# Editing an antibody Fv against a histidine kinase

Target, a histidine kinase or one domain of it: MMKVGDAMVKDIVTVDYRTPIREVCRIMGEKRIGSVLITREGKPYGIFTERDLVSKVLLEGNLDDEVGKYTSSPLITVSPDYSLREAAKIMADMKIKRLVVIENDEVIGIFTASDLAKAIAKAPLDF

Starting Fv, with heavy (HC) and light (LC) chains each numbered sequentially: VH: EVQLVESGGGLIQPGGSLRLSCAASGLTSDNYLMSWVRQAPGKGLEWVSVLINSEGTNYAGSVKGRFTISRDNSKNTLYLQMNSLRAEDTAVYYCARLDFITRRSVWGQGTTVTVSS VL: DIQMTQSPSSLSASVGDRVTITCRASQSVSSWLNWYQQKPGKAPKLLIYAASKLESGVPSRFSGSGSGTDFTLTISSLQPEDFATYYCQQTFNTPSLTFGPGTKVDIK

Computed backbone of the complex, before any changes:
């Protein structure tokens, strides 16, 4: 049975909550990603997305503000041992498209609705 | 300091509706989850509903379809709309906040709902 | 939902005794477990968060330990004011923040 740990993205991009939004935007552009994980004192703090940039920063802030000021909703966490079915239920119930995967109190990956779809396409017998 | 104050409890007949309110003060970040927890007389704590930043919601099976959690950000107030009330919904209802960074929780003092003929 | 159990369901002990209460989760919750004390007629009071971190203002005789599925609350020397019911709560799977059924502590 495939688990979240088998299908998650392990190469996560993180920034400290005090990082200027200008720098976060540079990182997102260079790496061609739509979100970054925000940490505070090395621990998960939040997520900053392209939607936060468009809907919050460009309307009422500036690029020199700390990214932590504009982070969105609490991180939803799972262990790598969660089944794909359990992960799908969480995303549906909480109306979210990504989960932060934690093991031994460390972030080890991110699992997205896209990752779920890819995993189902590769191994439909495990769903 | 975060403070939570519940209100709106009372006596209601079975089948009735009631809306609970939870006024919050002292909020410092959006990295939190709001919830309703209830405790029937002489029983343990039972999780009822959660709301994450006004979008994600979930409910205990015993109340799903009858209760709705919502939030008015302009008033910094959390609501629990309770419809089709039953005798087994009789409880003290607590509003609670969980900080996902520290995992600390803050609780209100509770409001009592009694569902009786 | 993650099922939470507690043991024992109740106990009686003398002032000065060491008291141990256990909590078990049906699947791993990492270190994301809270302990609460509740006295009759009062709201639950947070004692321990993140399995082992003592909440401000809570006496040092309270301690928590464990990770994964098995957790322990310890009161090193029971005091008269520790008469209460104690609950664990997993704070890992946020769509359903389930509680243990509680452990009632009576002081002889």

Nothing was tested at the bench; all structures and effects on binding are model predictions.

## HC D30L + HC Y32W + LC F92I

This variant ranked worse than the parent sequence. In CDR-L3, LC F92 had packed against the target's T77, V78, S79 and Y82 and hydrogen-bonded to T77 through its backbone. The two CDR-H1 residues had made little or no contact. The variant could not be placed reliably, and no single edit could be blamed.

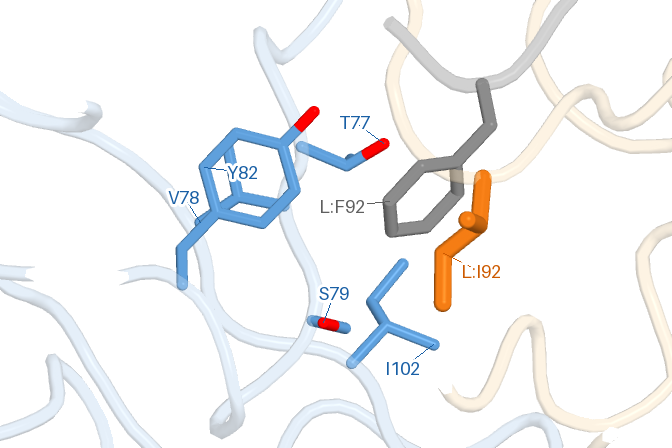
LC F92I near the target's T77, V78, S79 and Y82, with the old side chain gray, the new one orange and target residues blue. Throughout, dashed lines are the polar contacts of just the one model drawn; the text goes by what most predictions agree on, which may be fewer bonds.

## LC S30L

LC S30L was predicted to impair binding. The CDR-L1 serine had hydrogen-bonded to the target's D105, which a leucine side chain cannot do. That loss may explain the result, although the variant's pose was uncertain.

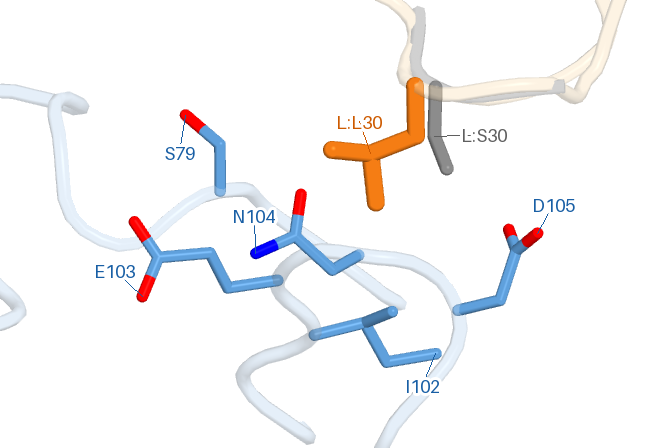
LC S30L with the target's S79, I102, E103, N104 and D105.

## HC N58F

Phenylalanine at this CDR-H2 position ranked worse. The asparagine had only grazed the target's D93 and M94, and with no dependable pose for the variant, the contacts offered no explanation.

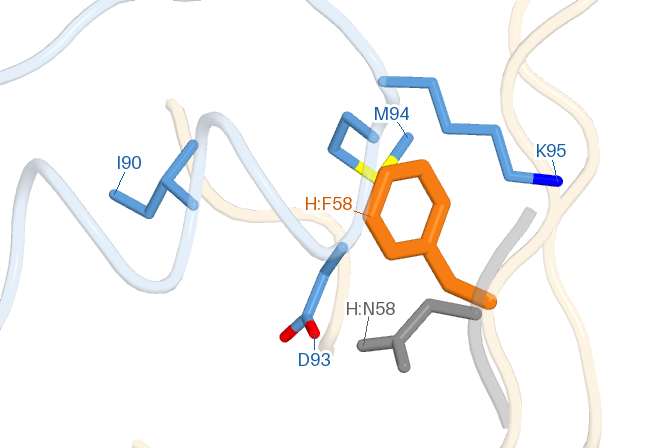
HC N58F, laid onto the parent's pose, near the target's I90, D93, M94 and K95.

## LC F92Y

The ranking was essentially unchanged by LC F92Y, and the edit was not kept. Tyrosine retains the ring that had lain against the target's T77 to S79 and Y82, but the model was too uncertain to show whether that packing survived.

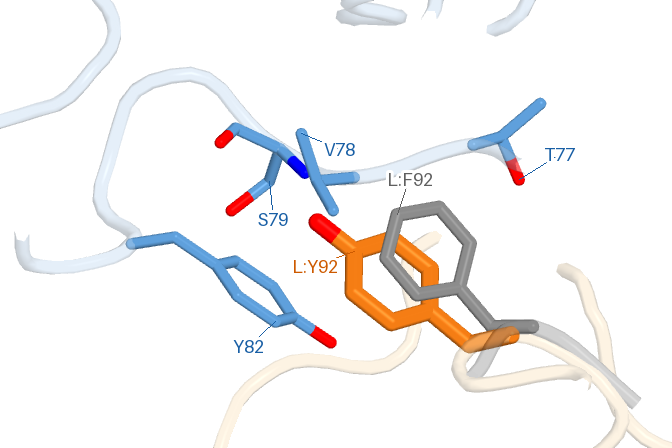
LC F92Y, laid onto the parent's pose, with the target's T77, V78, S79 and Y82.

## HC F100W

HC F100W was predicted to improve binding and entered the parent sequence. The CDR-H3 phenylalanine had rested on the target's P74 and L75. Tryptophan packed on P74 and I76 and hydrogen-bonded to the L75 backbone. Its indole offers both a broad face and an NH donor, which probably suited a loop presenting nonpolar side chains and available backbone.

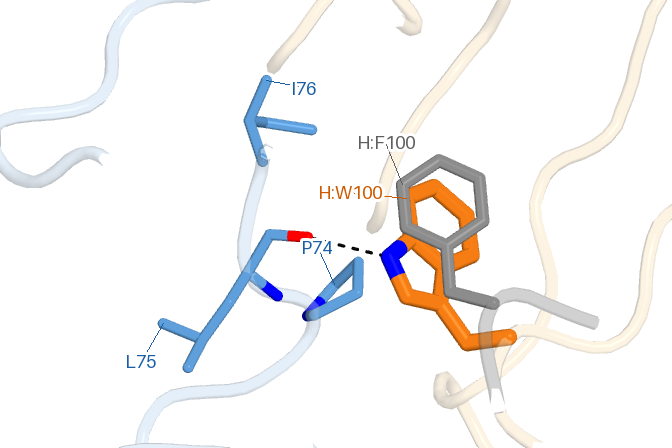
HC F100W beside the target's P74, L75 and I76.

## LC T94Q

This variant ranked far better and became the parent sequence. Glutamine preserved the threonine's packing on the target's I76 and added a hydrogen bond from CDR-L3 to the T77 backbone, plausibly thanks to its longer reach. The pose also shifted, bringing HC W100 against the target's P44, Y45 and T77, so the gain probably extended beyond one bond.

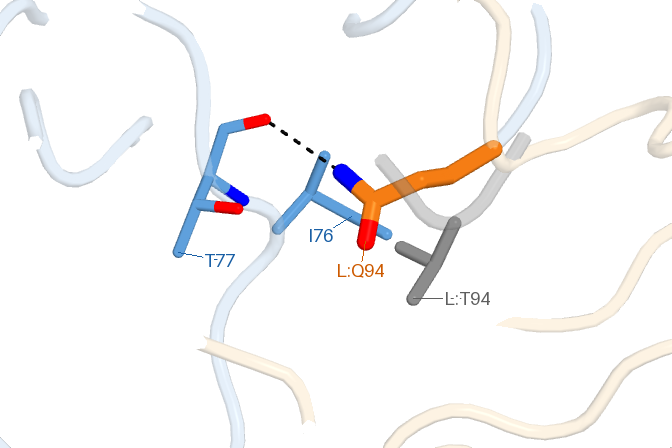
LC T94Q with the target's I76 and T77.

## HC G56L + LC K53N

Together these edits ranked worse. In CDR-H2, leucine packed on the target's I76, M94 and I96, where glycine had only brushed M94. However, the pose moved: HC I52 lost I76 and M94, and HC V50 lost M94. In CDR-L2, asparagine gave up the lysine's marginal contact with the target's D105. Despite a new salt bridge between HC K64 and the target's D93, the rearrangement seemed a poor trade.

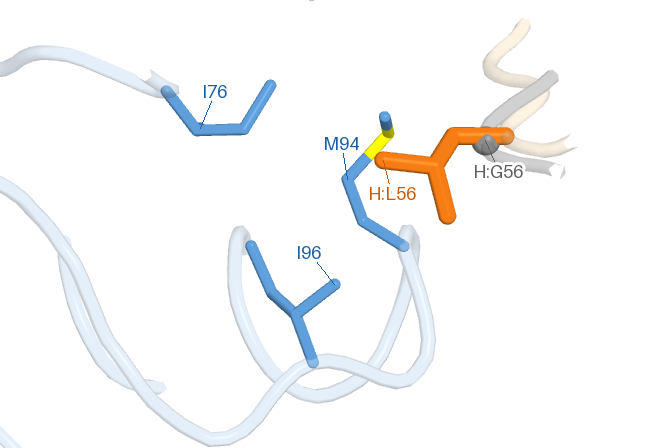
HC G56L near the target's I76, M94 and I96.

## LC S30K

LC S30K left predicted binding about where it was and was not retained. The serine, by now hydrogen-bonded to the target's D81, gave way to a lysine that packed on D81 and Y82 and formed a salt bridge with E86. Losses elsewhere may have offset this, as HC V50 left the target's M94 and LC P95 left I90.

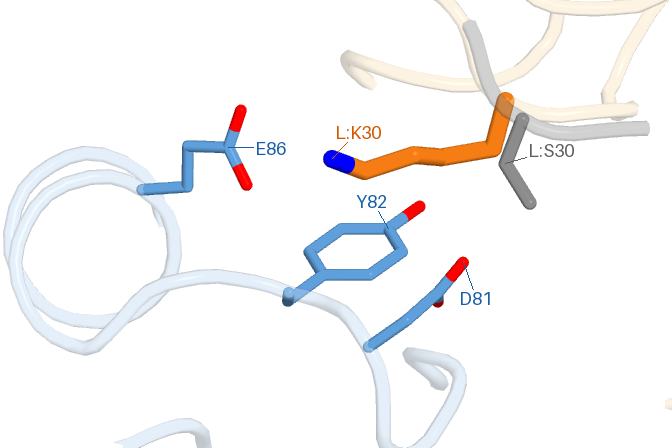
LC S30K with the target's D81, Y82 and E86.

## LC S30K + LC K53R + LC P95V

The combination ranked better, and all three edits were carried forward. LC K30 again paired with the target's E86, though near the like-charged K3. LC R53 turned a glancing contact with the target's D105 into a salt bridge. In CDR-L3, valine kept only M94 of the proline's target partners I90, D93 and M94. Since LC S30K alone had been neutral, the gain presumably needed at least one of the other edits.

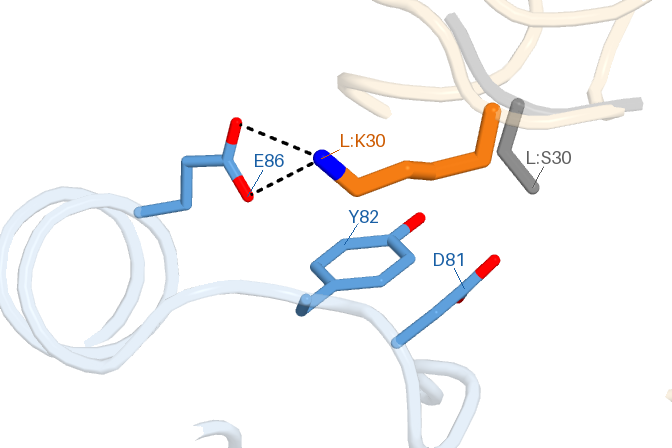
LC S30K in the combined variant, beside the target's D81, Y82 and E86.

## HC N31G

Predicted binding improved with HC N31G, which joined the parent sequence. Neither asparagine nor glycine did more than skim the target around Y45. The gain appeared next door, where HC D30 formed a salt bridge and a backbone hydrogen bond with the target's R40, plus a hydrogen bond to Y45. Glycine's small size and flexibility may have let CDR-H1 settle there, although HC N53 lost its packing on the target's S73 and P74.

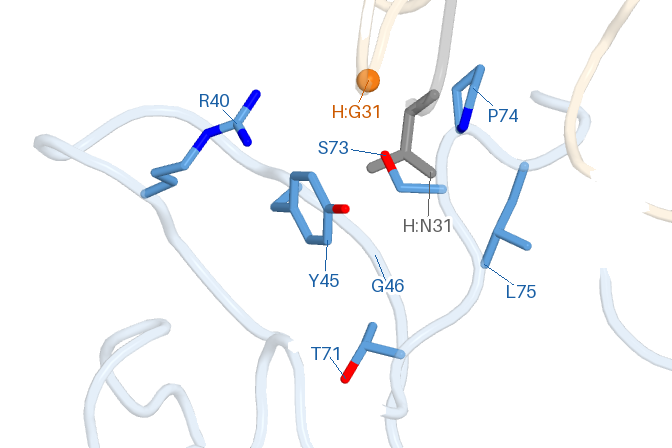
HC N31G among target residues including R40, Y45, S73 and P74.

## HC S29T + HC L33Y

This CDR-H1 pair ranked better and was adopted. HC 29 made no lasting target contact before or after. HC Y33 kept the leucine's packing on the target's P74 and added a hydrogen bond to the L75 backbone, while HC W100 gained one to the target's P44 backbone and HC I52 left P74. The tyrosine, with its ring and hydroxyl, seemed the likelier contributor, but neither edit was tried alone.

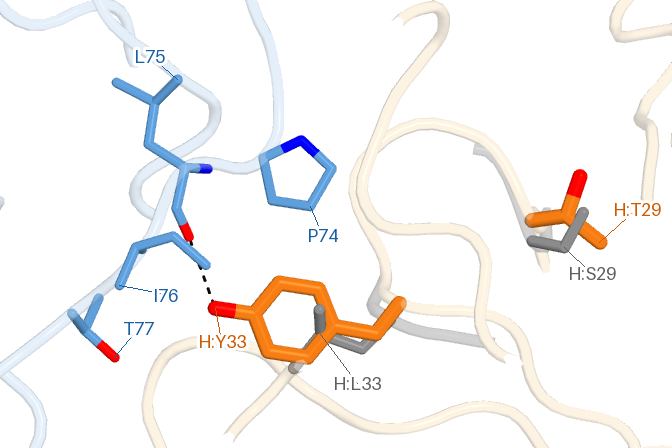
HC L33Y + HC S29T, with the target's P74, L75, I76 and T77.

## HC Y32R

Arginine here ranked far worse. The CDR-H1 tyrosine had only lightly touched the target's R40, K43 and P74, and arginine retained just the brush with P74. HC D30 lost its backbone bond to the target's R40, and HC D99 its salt bridge with K43. The tyrosine may have been supporting these neighbors, and positive charge near two basic residues could have added to the cost.

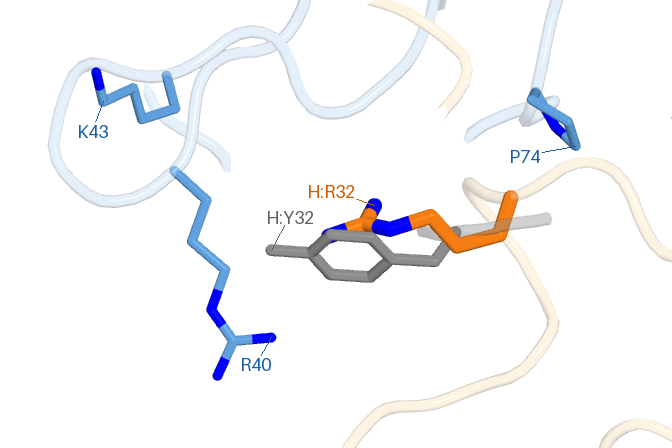
HC Y32R near the target's R40, K43 and P74.

## LC F92W

LC F92W made no appreciable difference to the ranking and was set aside. Phenylalanine now packed only on the target's Y82; tryptophan also hydrogen-bonded to it and reached E86 and I90. The contacts did not explain why this brought no benefit.

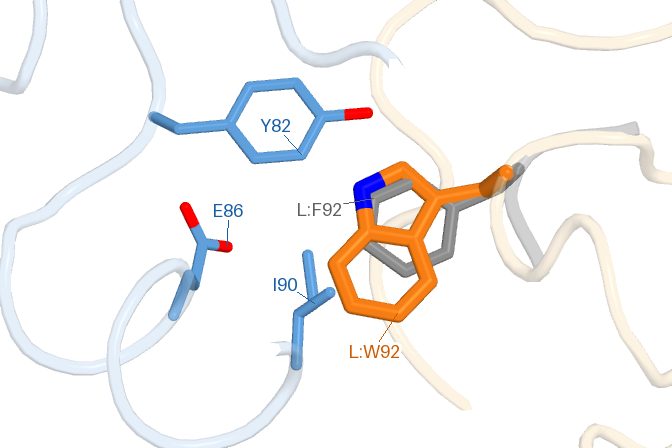
LC F92W with the target's Y82, E86 and I90.

## HC D30W + HC Y33I

These edits were predicted to impair binding severely. Tryptophan lay against the target's R40 and Y45 but lacked the aspartate's salt bridge and hydrogen bonds. Isoleucine scarcely reached the target's P74 and lost the bond to the L75 backbone. The salt bridge from HC D99 to the target's K43 also disappeared. Nonpolar bulk apparently could not replace this polar network, though the two edits' shares were unresolved.

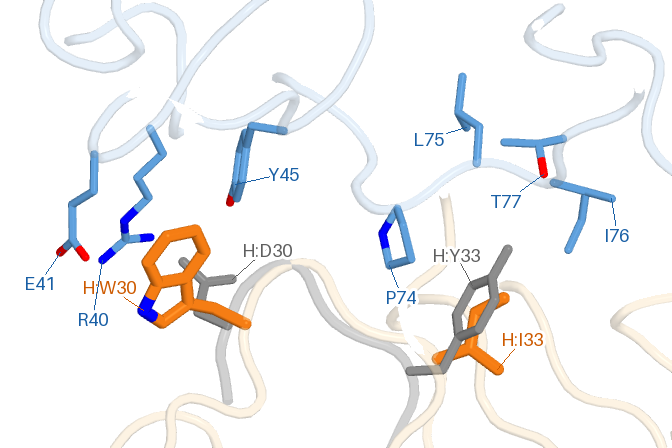
HC D30W + HC Y33I near target residues including R40, Y45, P74 and L75.

## HC L98F + HC W100F

This CDR-H3 variant ranked far worse. HC 98 stayed clear of the target with either side chain. HC F100 still packed on the target's P44, Y45, P74 and T77, but lost G46, L75, V100 and the hydrogen bond to the P44 backbone. That agreed with the earlier preference for tryptophan, although an indirect effect of HC L98F remained possible.

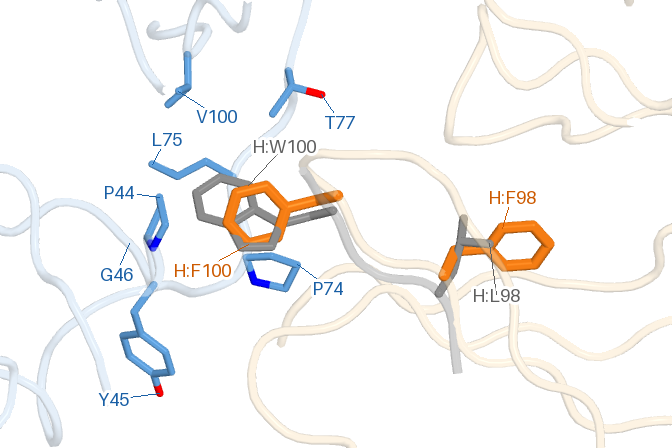
HC L98F + HC W100F, with target residues including P44, Y45, G46, L75 and V100.

## HC Y32W

With tryptophan at HC 32, the variant ranked worse. It packed on the target's K43, where tyrosine had made only light contacts, so lost packing did not account for the result. As with arginine, the replacement may have suited the local loop arrangement less well.

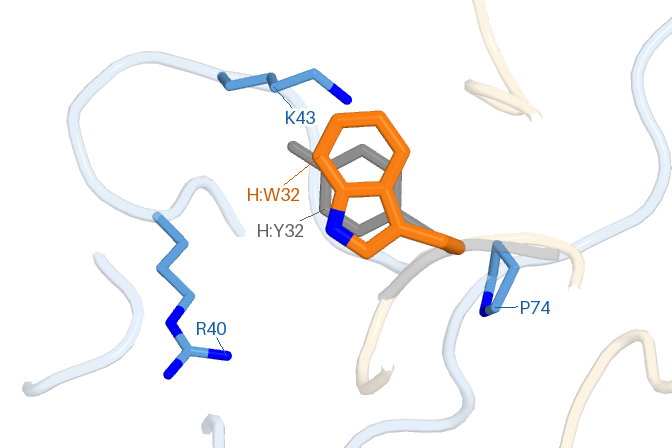
HC Y32W beside the target's R40, K43 and P74.

## The resulting design

The best design carried HC S29T + N31G + L33Y + F100W and LC S30K + K53R + T94Q + P95V. It ranked far better than the start, and its interface was modelled with confidence.

Its sequence: VH: EVQLVESGGGLIQPGGSLRLSCAASGLTTDGYYMSWVRQAPGKGLEWVSVLINSEGTNYAGSVKGRFTISRDNSKNTLYLQMNSLRAEDTAVYYCARLDWITRRSVWGQGTTVTVSS VL: DIQMTQSPSSLSASVGDRVTITCRASQSVKSWLNWYQQKPGKAPKLLIYAASRLESGVPSRFSGSGSGTDFTLTISSLQPEDFATYYCQQTFNQVSLTFGPGTKVDIK

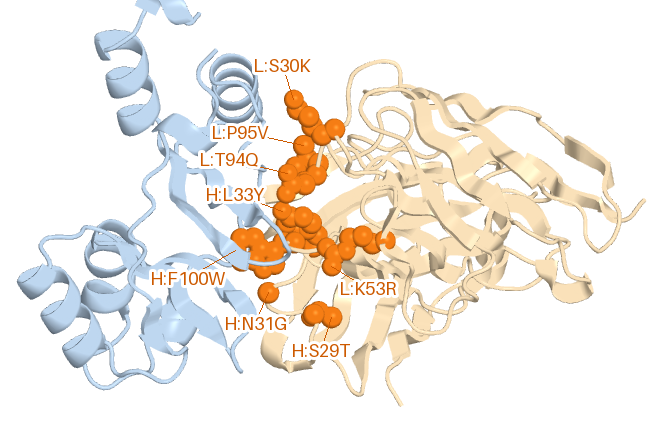
The whole final complex, with the target pale blue, the binder pale orange and side chains that differ from the start as orange spheres.

## What this target wants

The predictions favored side chains that both packed against the target's P74 to T77 loop and hydrogen-bonded to backbone. Tryptophan at HC 100 bridged that loop and the target's P44 to G46 strand, glutamine at LC 94 engaged I76 and T77, and tyrosine at HC 33 met P74 and L75. HC N53 and HC R103 added further bonds to the loop.

Around this core, the models favored complementary charges: aspartates at HC 30 and HC 99 for the target's R40 and K43, and basic residues at LC 30 and LC 53 for its E86 and D105. Glycine was preferred at HC 31 and tyrosine at HC 32. LC 92, beside the target's Y82, tolerated larger aromatics without benefit.

The predictions argued against replacing HC Y32, shrinking HC W100, or putting hydrophobic residues at LC 30 and HC 58. They also disfavored combinations that stripped the polar groups from HC 30 and HC 33 or added bulk at HC 56. Extra contacts often failed to help, particularly when neighboring residues lost theirs.